# Design review: an antibody Fv against a Microvirga aerilata DUF6894 protein

The target was a DUF6894 domain-containing protein from Microvirga aerilata, possibly a single domain of it.

Target sequence: MPRYFFNVHIGSDVLGDPDGQDLRDPDQAWEVAKAMAQNLMQTKFEQPINWASSHIEVKDQADEIILEFPFLEAIQIDTQPH

Starting antibody Fv: VH: DVQLQESGPSLVKPSQTLSLTCSVTGDSISSNHWSWIRKFPGNRLEYMGYVMSSGTTYYNPSLKSRISITRDTSKNQYYLDLNSVTTEDTATYYCANLDLEYWGQGTLVTVSA VL: DIVLTQSPATLSVTPGNSVSLSCRASQSVGVYLHWYQQKSHESPRLLIKFANQLESGIPSRFSGSGSGTDFTLSINSVETEDFGMYFCQQNKNLPLTFGGGTKLEIK

Predicted complex (target, then binder):
């Protein structure tokens, strides 16, 4: 199973994913990134997070970028292909 | 300091494509996310869309397939194309970063026959 | 789209007096409401971010309050340089939207 790494970019800060997840394919990685974005935006933090300028970067084991998911698009993406 | 400057034609005929350039200095456009906003006569502001550092774009559904935002990282510029314009597209167009902290001076584009 | 409704549309004030400008959202935006000033022939200038956080370089006579749907921009002891347009802006949901503005003018 391919392994994907989900790095959270908040402005210029990066919260790395050292362990990654074993997923079927990039389509499953996209669904994980969408769910992760929705969950993080619902989480209360001590300071407001600027989600509009934040994204999730998904890389594979070869360090190749598979997709980049803007946080605010998780609210808008429910039925549209990408 | 980061500075943005819009450039392009001030007059466009109906049915043509409105094309604008935003030149960025003081920061690399590949390190940030960039927006287009317009202000209509009567002071109504409309967010048009963005391009992220990754190249991922978002377009306001009100503009649908008429809008395209692209960039040239080697020139440190990003672009707005708005197809099939009408007189209702007459507005002052601004480029800005996605957080809307840094704005260009704005350029008035008039759509008139 | 989240509609932001600003009131009043025009506010006339004598310099030295204090004012409050209102912004109401059609649905909750939490604290993701920001305030801008725009003077004639200038681009918008960020004043307040996240409802109540004063942007660096903005005079302390400006303050913001509110959360959810009701927000207020306050200007304590208005100065002549403060006259112009004021817009609220939300970045909770796409598309990003702006209020219709409040014009602050000399009485």
């Amino acid at each position: 199973m391919p392994r994907y790494f989900f790095n959270v970019h908040i402005g210029s800060d990066v919260l790395g994913d050292p362990d990654g997840q074993d997923l079927r394919d990039p389509d499953q990685a996209w669904e994980v990134a969408k769910a992760m974005a929705q969950n993080l935006m619902q989480t209360k933090f001590e300071q407001p997070i600027n989600w509009a300028s934040s994204h999730i970067e998904v890389k594979d084991q070869a360090d190749e970028i598979i997709l980049e998911f803007p946080f605010l698009e998780a609210i808008q993406i429910d039925t549209q292909p990408h | 300091d980061v500075q943005l400057q819009e450039s392009g034609p001030s007059l466009v005929k109906p049915s043509q494509t409105l094309s604008l350039t935003c030149s960025v200095t003081g920061d690399s456009i590949s390190s940030n996310h960039w927006s287009w906003i317009r202000k209509f006569p009567g002071n109504r502001l409309e967010y048009m869309g963005y391009v992220m550092s990754s190249g991922t774009t978002y377009y306001n559904p009100s503009l649908k397939s008429r809008i395209s935002i692209t960039r040239d990282t080697s020139k440190n510029q990003y672009y707005l194309d708005l197809n099939s314009v009408t007189t209702e597209d007459t507005a002052t167009y601004y480029c800005a970063n996605l957080d809307l902290e840094y704005w260009g001076q704005g350029t008035l584009v008039t759509v008139s026959a | 789209d989240i509609v932001l409704t600003q009131s009043p549309a025009t506010l006339s004030v004598t310099p030295g007096n204090s004012v409050s400008l209102s912004c109401r959202a059609s649905q909750s935006v939490g604290v993701y409401l920001h305030w801008y000033q725009q003077k004639s022939h200038e681009s918008p200038r960020l004043l307040i971010k996240f409802a109540n956080q004063l942007e660096s370089g903005i005079p302390s006579r400006f303050s913001g309050s509110g959360s959810g749907t009701d927000f207020t921009l306050s200007i304590n002891s208005v100065e002549t340089e403060d006259f112009g347009m004021y817009f609220c802006q939300q970045n909770k949901n796409l598309p990003l939207t702006f209020g219709g503005g409040t014009k602050l003018e000399i009485k």

The site spanned a target loop from Gln47 to Ser54, a strand surface around His55, Glu68 and Pro70, and helical Leu72 and Glu73. Residues are numbered sequentially along each chain, rather than by an antibody convention, and the binder's are marked heavy or light.

At the start, heavy CDR-H2 met the strands and target Glu73. The target loop was engaged by heavy His33, Leu98 and Asp99 and by light Val31, Tyr32, Phe50 and Asn91, while light Leu94 lay against the helix. Nothing here was measured: all structures and binding effects are computational predictions.

Round 1. One would expect the heavy Met52Phe variant to bind much more tightly than the starting design. The CDR-H2 methionine had rested on target His55 and Pro70, and phenylalanine kept both while reaching target Ser53. A broad, rigid ring probably covered this surface better than a flexible chain. The variant became the current lead.

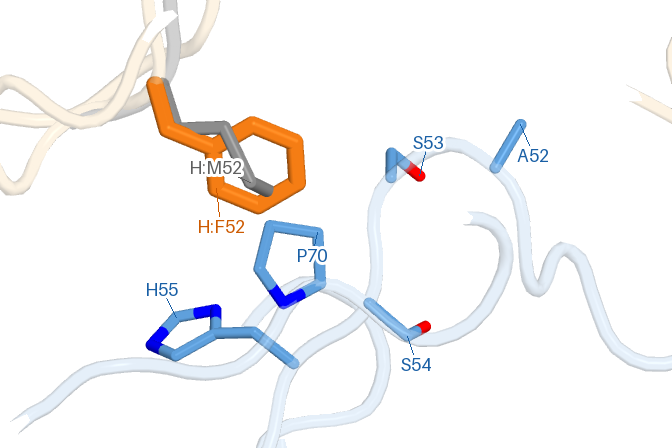
Heavy Met52Phe beside target Ser53, His55 and Pro70, with the old side chain gray, the new one orange and target residues blue. Each close-up shows one of several predicted models, with close polar atoms joined by dashes; some don't hold up in repeat predictions, and the text doesn't count them.

Round 2. For heavy Ser54Leu, the model expected binding to rise sharply. Serine had touched and hydrogen-bonded to target Glu68. Leucine packed against Glu68 and target Ile65, bonding to Glu68 through its backbone. Neighbouring heavy Ser53 and Gly55 also gained hydrogen bonds to Glu68, and heavy Tyr50 met target Pro70. Nonpolar contact with Ile65 may have seated the whole loop better. The change was carried forward.

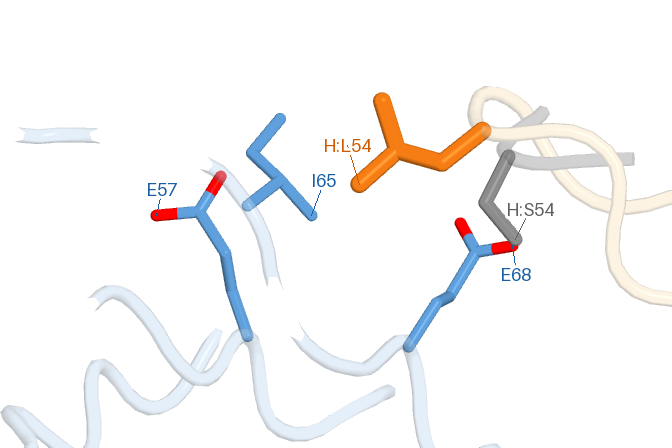
Heavy Ser54Leu near target Glu57, Ile65 and Glu68.

Round 3. Were the binder to take on light Lys92Ile, the predicted result would be little change in binding. This CDR-L3 lysine only grazed target Leu72 and Ile75. Isoleucine did likewise and brushed target Trp51, apparently burying too little surface to matter. The current lead stayed.

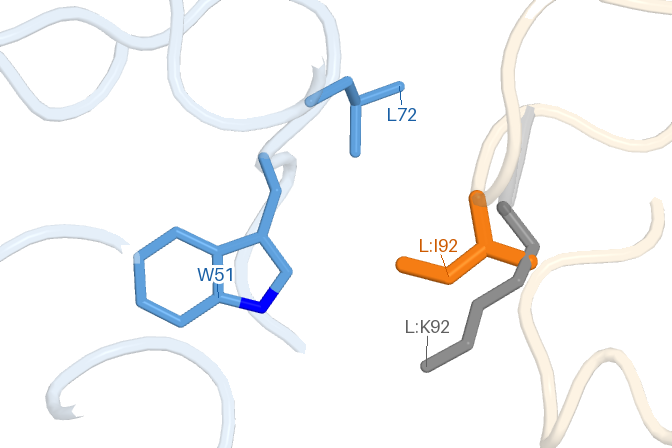
Light Lys92Ile near target Trp51 and Leu72.

Round 4. The computed effect of light Asn91Tyr on binding was negative. Asparagine, in CDR-L3, had hydrogen-bonded to target Asn50 and packed against Ala52. Tyrosine touched both without the bond, and its ring may have been too bulky so close to the target loop. It was dropped.

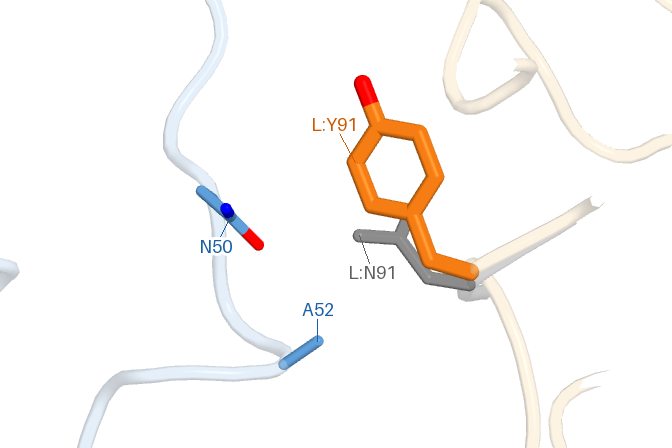
Light Asn91Tyr beside target Asn50 and Ala52.

Round 5. One would expect light Val31Trp + light Asn91Tyr to bind much more weakly than the current lead. In CDR-L1, tryptophan added target Gln47 to valine's contact with Pro48. However, light Tyr91 retained only target Ala52, and light Tyr32 came off target Ile49. The drop exceeded that for tyrosine alone, suggesting that the extra ring worsened the fit along this loop. Neither change was kept.

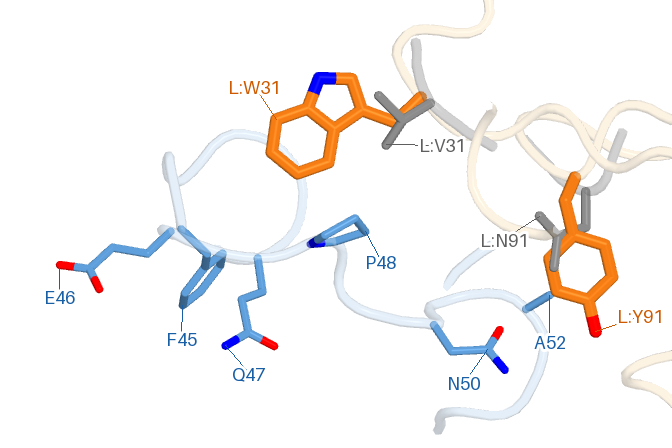
Light Val31Trp + light Asn91Tyr along target Gln47, Pro48, Asn50 and Ala52.

Round 6. For light Lys92Leu, the model expected binding to hold. Like lysine, leucine merely skimmed target Leu72 and Ile75. Together with the isoleucine result, this suggested a peripheral position where trading charge for a hydrophobic chain mattered little. Lysine remained.

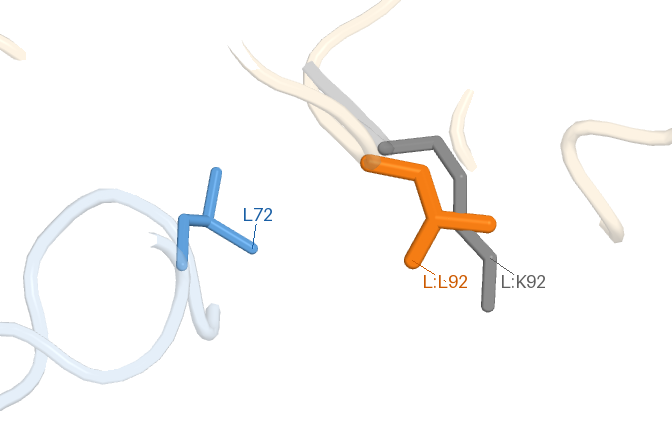
Light Lys92Leu near target Leu72.

Round 7. Were the binder to take on heavy Thr56Tyr, a loss of binding would be expected. This CDR-H2 threonine had packed on target Glu68 and Pro70, hydrogen-bonding to Glu68 through both side chain and backbone. Tyrosine reached further, to target Trp30 and Glu73, but kept only its backbone bonding. Heavy His33 and Leu54 gained strand contacts, while light Asn91 lost its bond to target Asn50. The added packing apparently did not repay the polar losses, and the change was set aside.

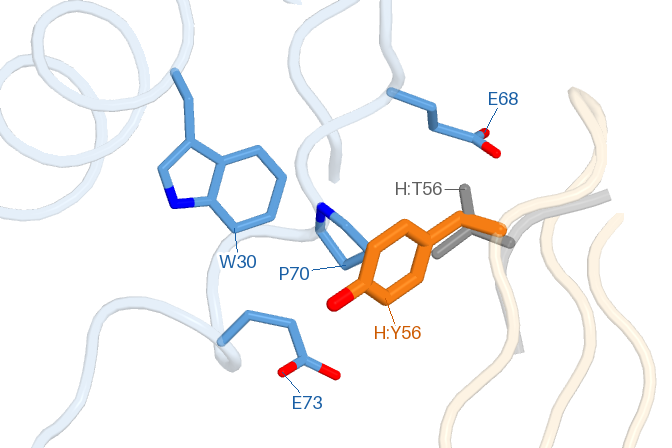
Heavy Thr56Tyr among target Trp30, Glu68, Pro70 and Glu73.

Round 8. The predicted effect of heavy Leu54Asn was strongly negative. Asparagine hydrogen-bonded to target Glu68 but gave up leucine's contact with Ile65. Heavy Tyr50 left target Pro70, and heavy Phe52 and Ser53 lost their interactions with Glu68. As with the original serine, a polar side chain seemed a poor substitute for nonpolar packing. Leucine stayed.

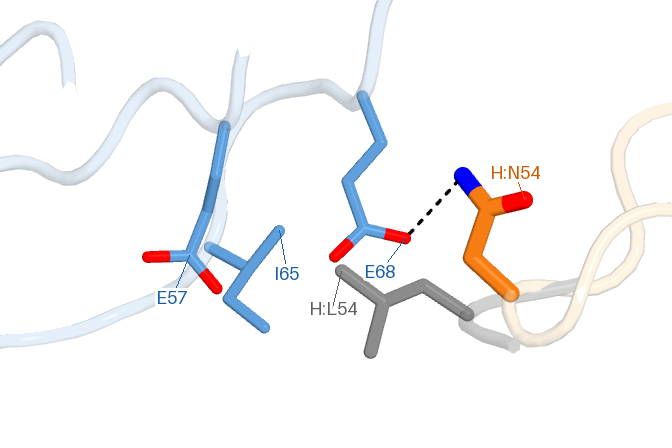
Heavy Leu54Asn near target Glu57, Ile65 and Glu68.

Round 9. One would expect heavy Phe52Arg + light Phe50Leu to bind far more weakly. Arginine formed a salt bridge with target Glu68 and bonded to the backbone of target Ala52 and Ser54, but lost the ring's packing on target Ser53 and His55. In CDR-L2, leucine kept target Pro48 and lost Asn50. Heavy His33, Tyr50 and Ser53 also lost interactions. Removing either ring could have been responsible, and the pair was discarded.

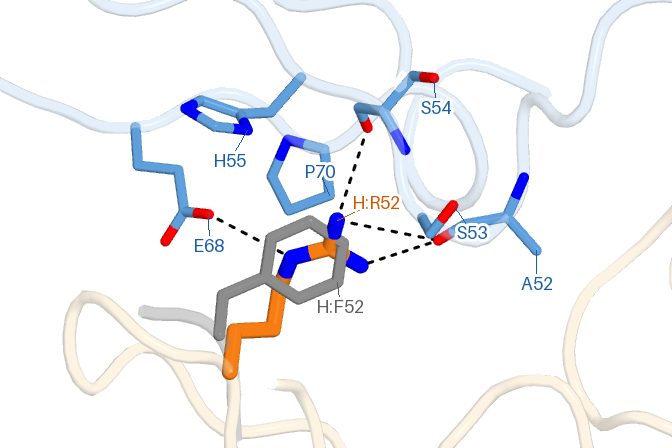
Heavy Phe52Arg among target Ala52, Ser53, Ser54, His55, Glu68 and Pro70.

Round 10. For light Asn91Ser, the model expected binding to stay about level. Serine gave up the hydrogen bond to target Asn50 and made only glancing contact with Ala52 and Leu72, while heavy Phe52 picked up target Ser54. The bond thus looked dispensable, making bulk the likelier problem with tyrosine. Asparagine was retained.

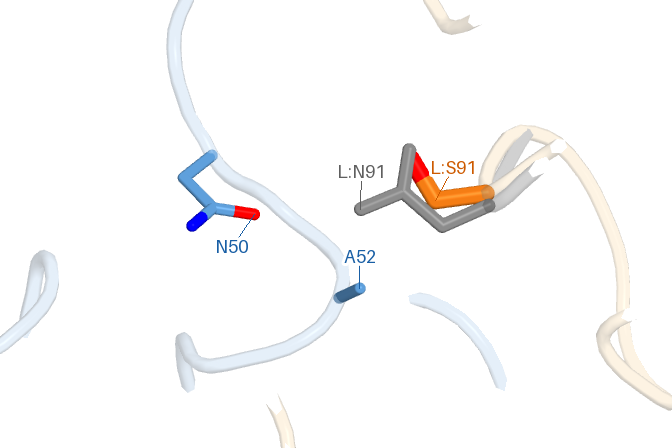
Light Asn91Ser near target Asn50 and Ala52.

Round 11. Were the binder to take on heavy His33Lys, predicted binding would suffer. Lysine preserved this CDR-H1 residue's hydrogen bond to the backbone of target Ser53, but not its packing there. Heavy Ser53 and Gly55 also lost their bonds to target Glu68. The compact ring may have helped to position CDR-H2, and histidine stayed.

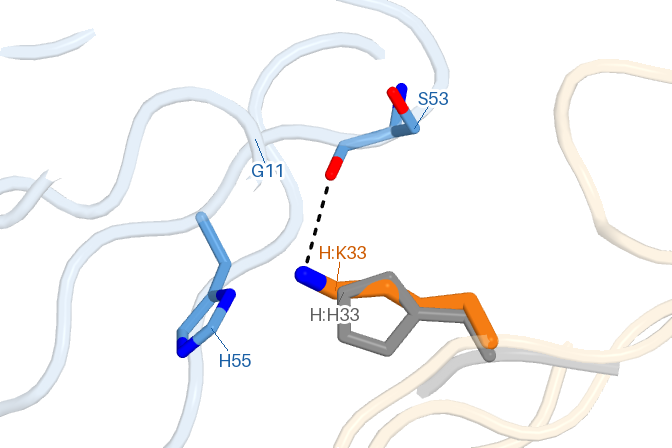
Heavy His33Lys near target Gly11, Ser53 and His55.

Round 12. The computed effect of heavy Phe52Leu was a large loss of binding. Leucine still touched target Glu68 and Pro70, but no longer target Ser53 or His55. Heavy His33 shifted from target Ser53 to a hydrogen bond with His55, and heavy Gly55 released Glu68. Since methionine had also trailed phenylalanine, ring shape seemed to matter beyond hydrophobicity. The current lead stood.

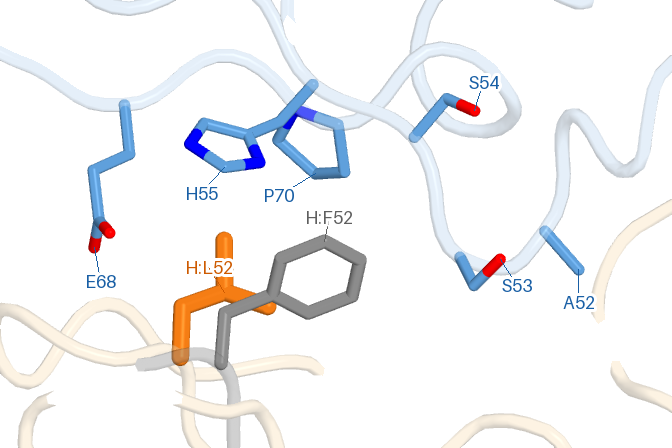
Heavy Phe52Leu beside target Ser53, His55, Glu68 and Pro70.

Round 13. One would expect heavy Leu54Ser + light Asn93Asp to bind much less tightly. Restoring serine removed the contact with target Ile65 and repeated the neighbouring losses of round 8. In CDR-L3, aspartate, like asparagine, lay at the fringe of target Leu72 and Ile75, also brushing Gln76. Reversing round 2 probably explained most of the fall, though aspartate was not tested alone. Both changes were dropped.

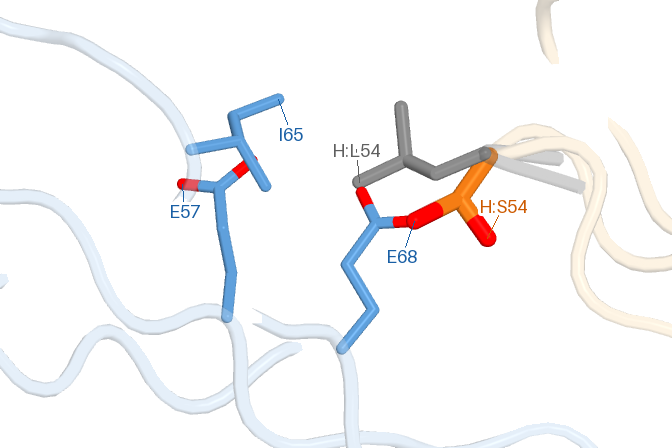
Heavy Leu54Ser near target Glu57, Ile65 and Glu68.

Round 14. For light Leu94Phe, the model expected binding to fall. Both CDR-L3 side chains packed on target Leu72 and Glu73, so the direct contacts did not explain it. Elsewhere, heavy Tyr50 lost target Pro70 and its bond to Glu73, and heavy Phe52 left target Ser53, although heavy His33 and Leu54 gained strand contacts. The larger ring may have displaced the heavy chain. Leucine remained.

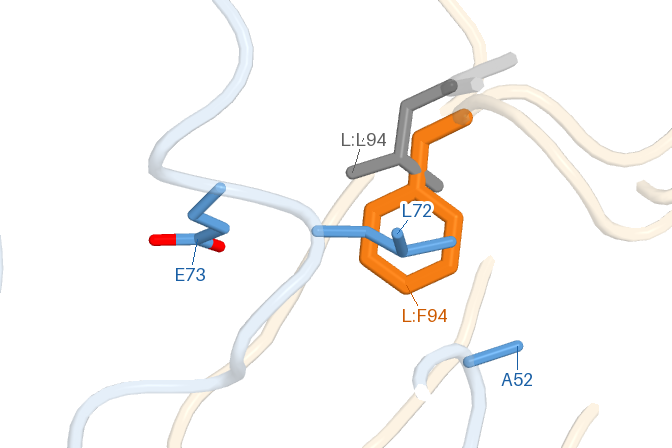
Light Leu94Phe beside target Ala52, Leu72 and Glu73.

Round 15. Were the binder to take on heavy Leu54Ile + light Leu94Tyr, a steep loss of binding would be predicted. Isoleucine touched only target Glu68, losing Ile65 and the backbone bond. Tyrosine kept target Leu72 and gained hydrogen bonds to Ala52 and Gln76, but left Glu73. Heavy Tyr50 and Phe52 lost the same interactions as in round 14. Isoleucine's branching and tyrosine's bulk may both have contributed, and neither was kept.

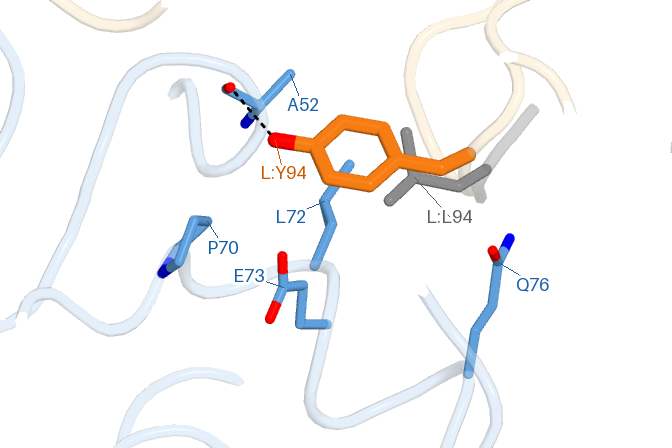
Light Leu94Tyr among target Ala52, Pro70, Leu72, Glu73 and Gln76.

Round 16. The predicted effect of heavy Thr56Lys + light Phe50Tyr was positive. Lysine gave up threonine's side-chain hydrogen bonding, kept the packing on target Glu68 and Pro70 and its backbone bond to Glu68, and formed a salt bridge with Glu73. Tyrosine kept target Pro48 but lost Asn50. Heavy His33 and Leu54 gained strand contacts, while heavy Ser53 and light Asn91 lost hydrogen bonds. Similar strand gains had accompanied the loss in round 7, making the salt bridge a plausible explanation, although neither change was isolated. Both entered the current lead.

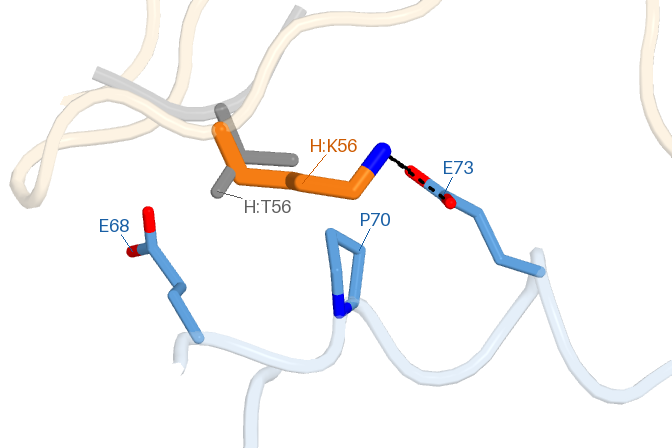
Heavy Thr56Lys beside target Glu68, Pro70 and Glu73.

The best design overall carried heavy Met52Phe + heavy Ser54Leu + heavy Thr56Lys + light Phe50Tyr. It was predicted to bind far better than the start, with a confidently modelled interface.

Final sequence: VH: DVQLQESGPSLVKPSQTLSLTCSVTGDSISSNHWSWIRKFPGNRLEYMGYVFSLGKTYYNPSLKSRISITRDTSKNQYYLDLNSVTTEDTATYYCANLDLEYWGQGTLVTVSA VL: DIVLTQSPATLSVTPGNSVSLSCRASQSVGVYLHWYQQKSHESPRLLIKYANQLESGIPSRFSGSGSGTDFTLSINSVETEDFGMYFCQQNKNLPLTFGGGTKLEIK

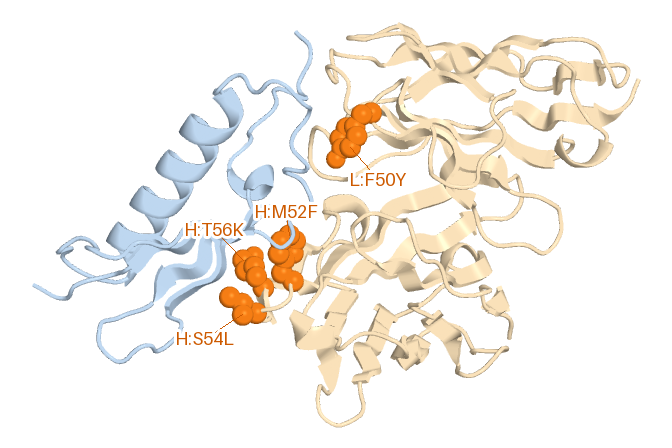
The whole final complex, with the target pale blue, the binder pale orange and side chains that differ from the start as orange spheres.

For this target, the predictions favored close CDR-H2 packing across the strands: phenylalanine at heavy 52 over target His55 and Pro70, and leucine at heavy 54 reaching Ile65, with the binder's backbone bonding to Glu68. Lysine at heavy 56 suited acidic target Glu73, though it was tested only alongside light Tyr50. Histidine was preferred at heavy 33, leucine at light 94 and a compact residue at light 91, while light 92 tolerated the substitutions tried. Heavy Tyr50, heavy Asp99 and light Tyr32 supplied hydrogen bonds in both the starting and final designs but were never varied.

The predictions argued against removing the ring at heavy 52, placing polar side chains at heavy 54, and adding aromatic bulk at heavy 56, light 91 or light 94. New contacts tended not to pay when established ones nearby were lost.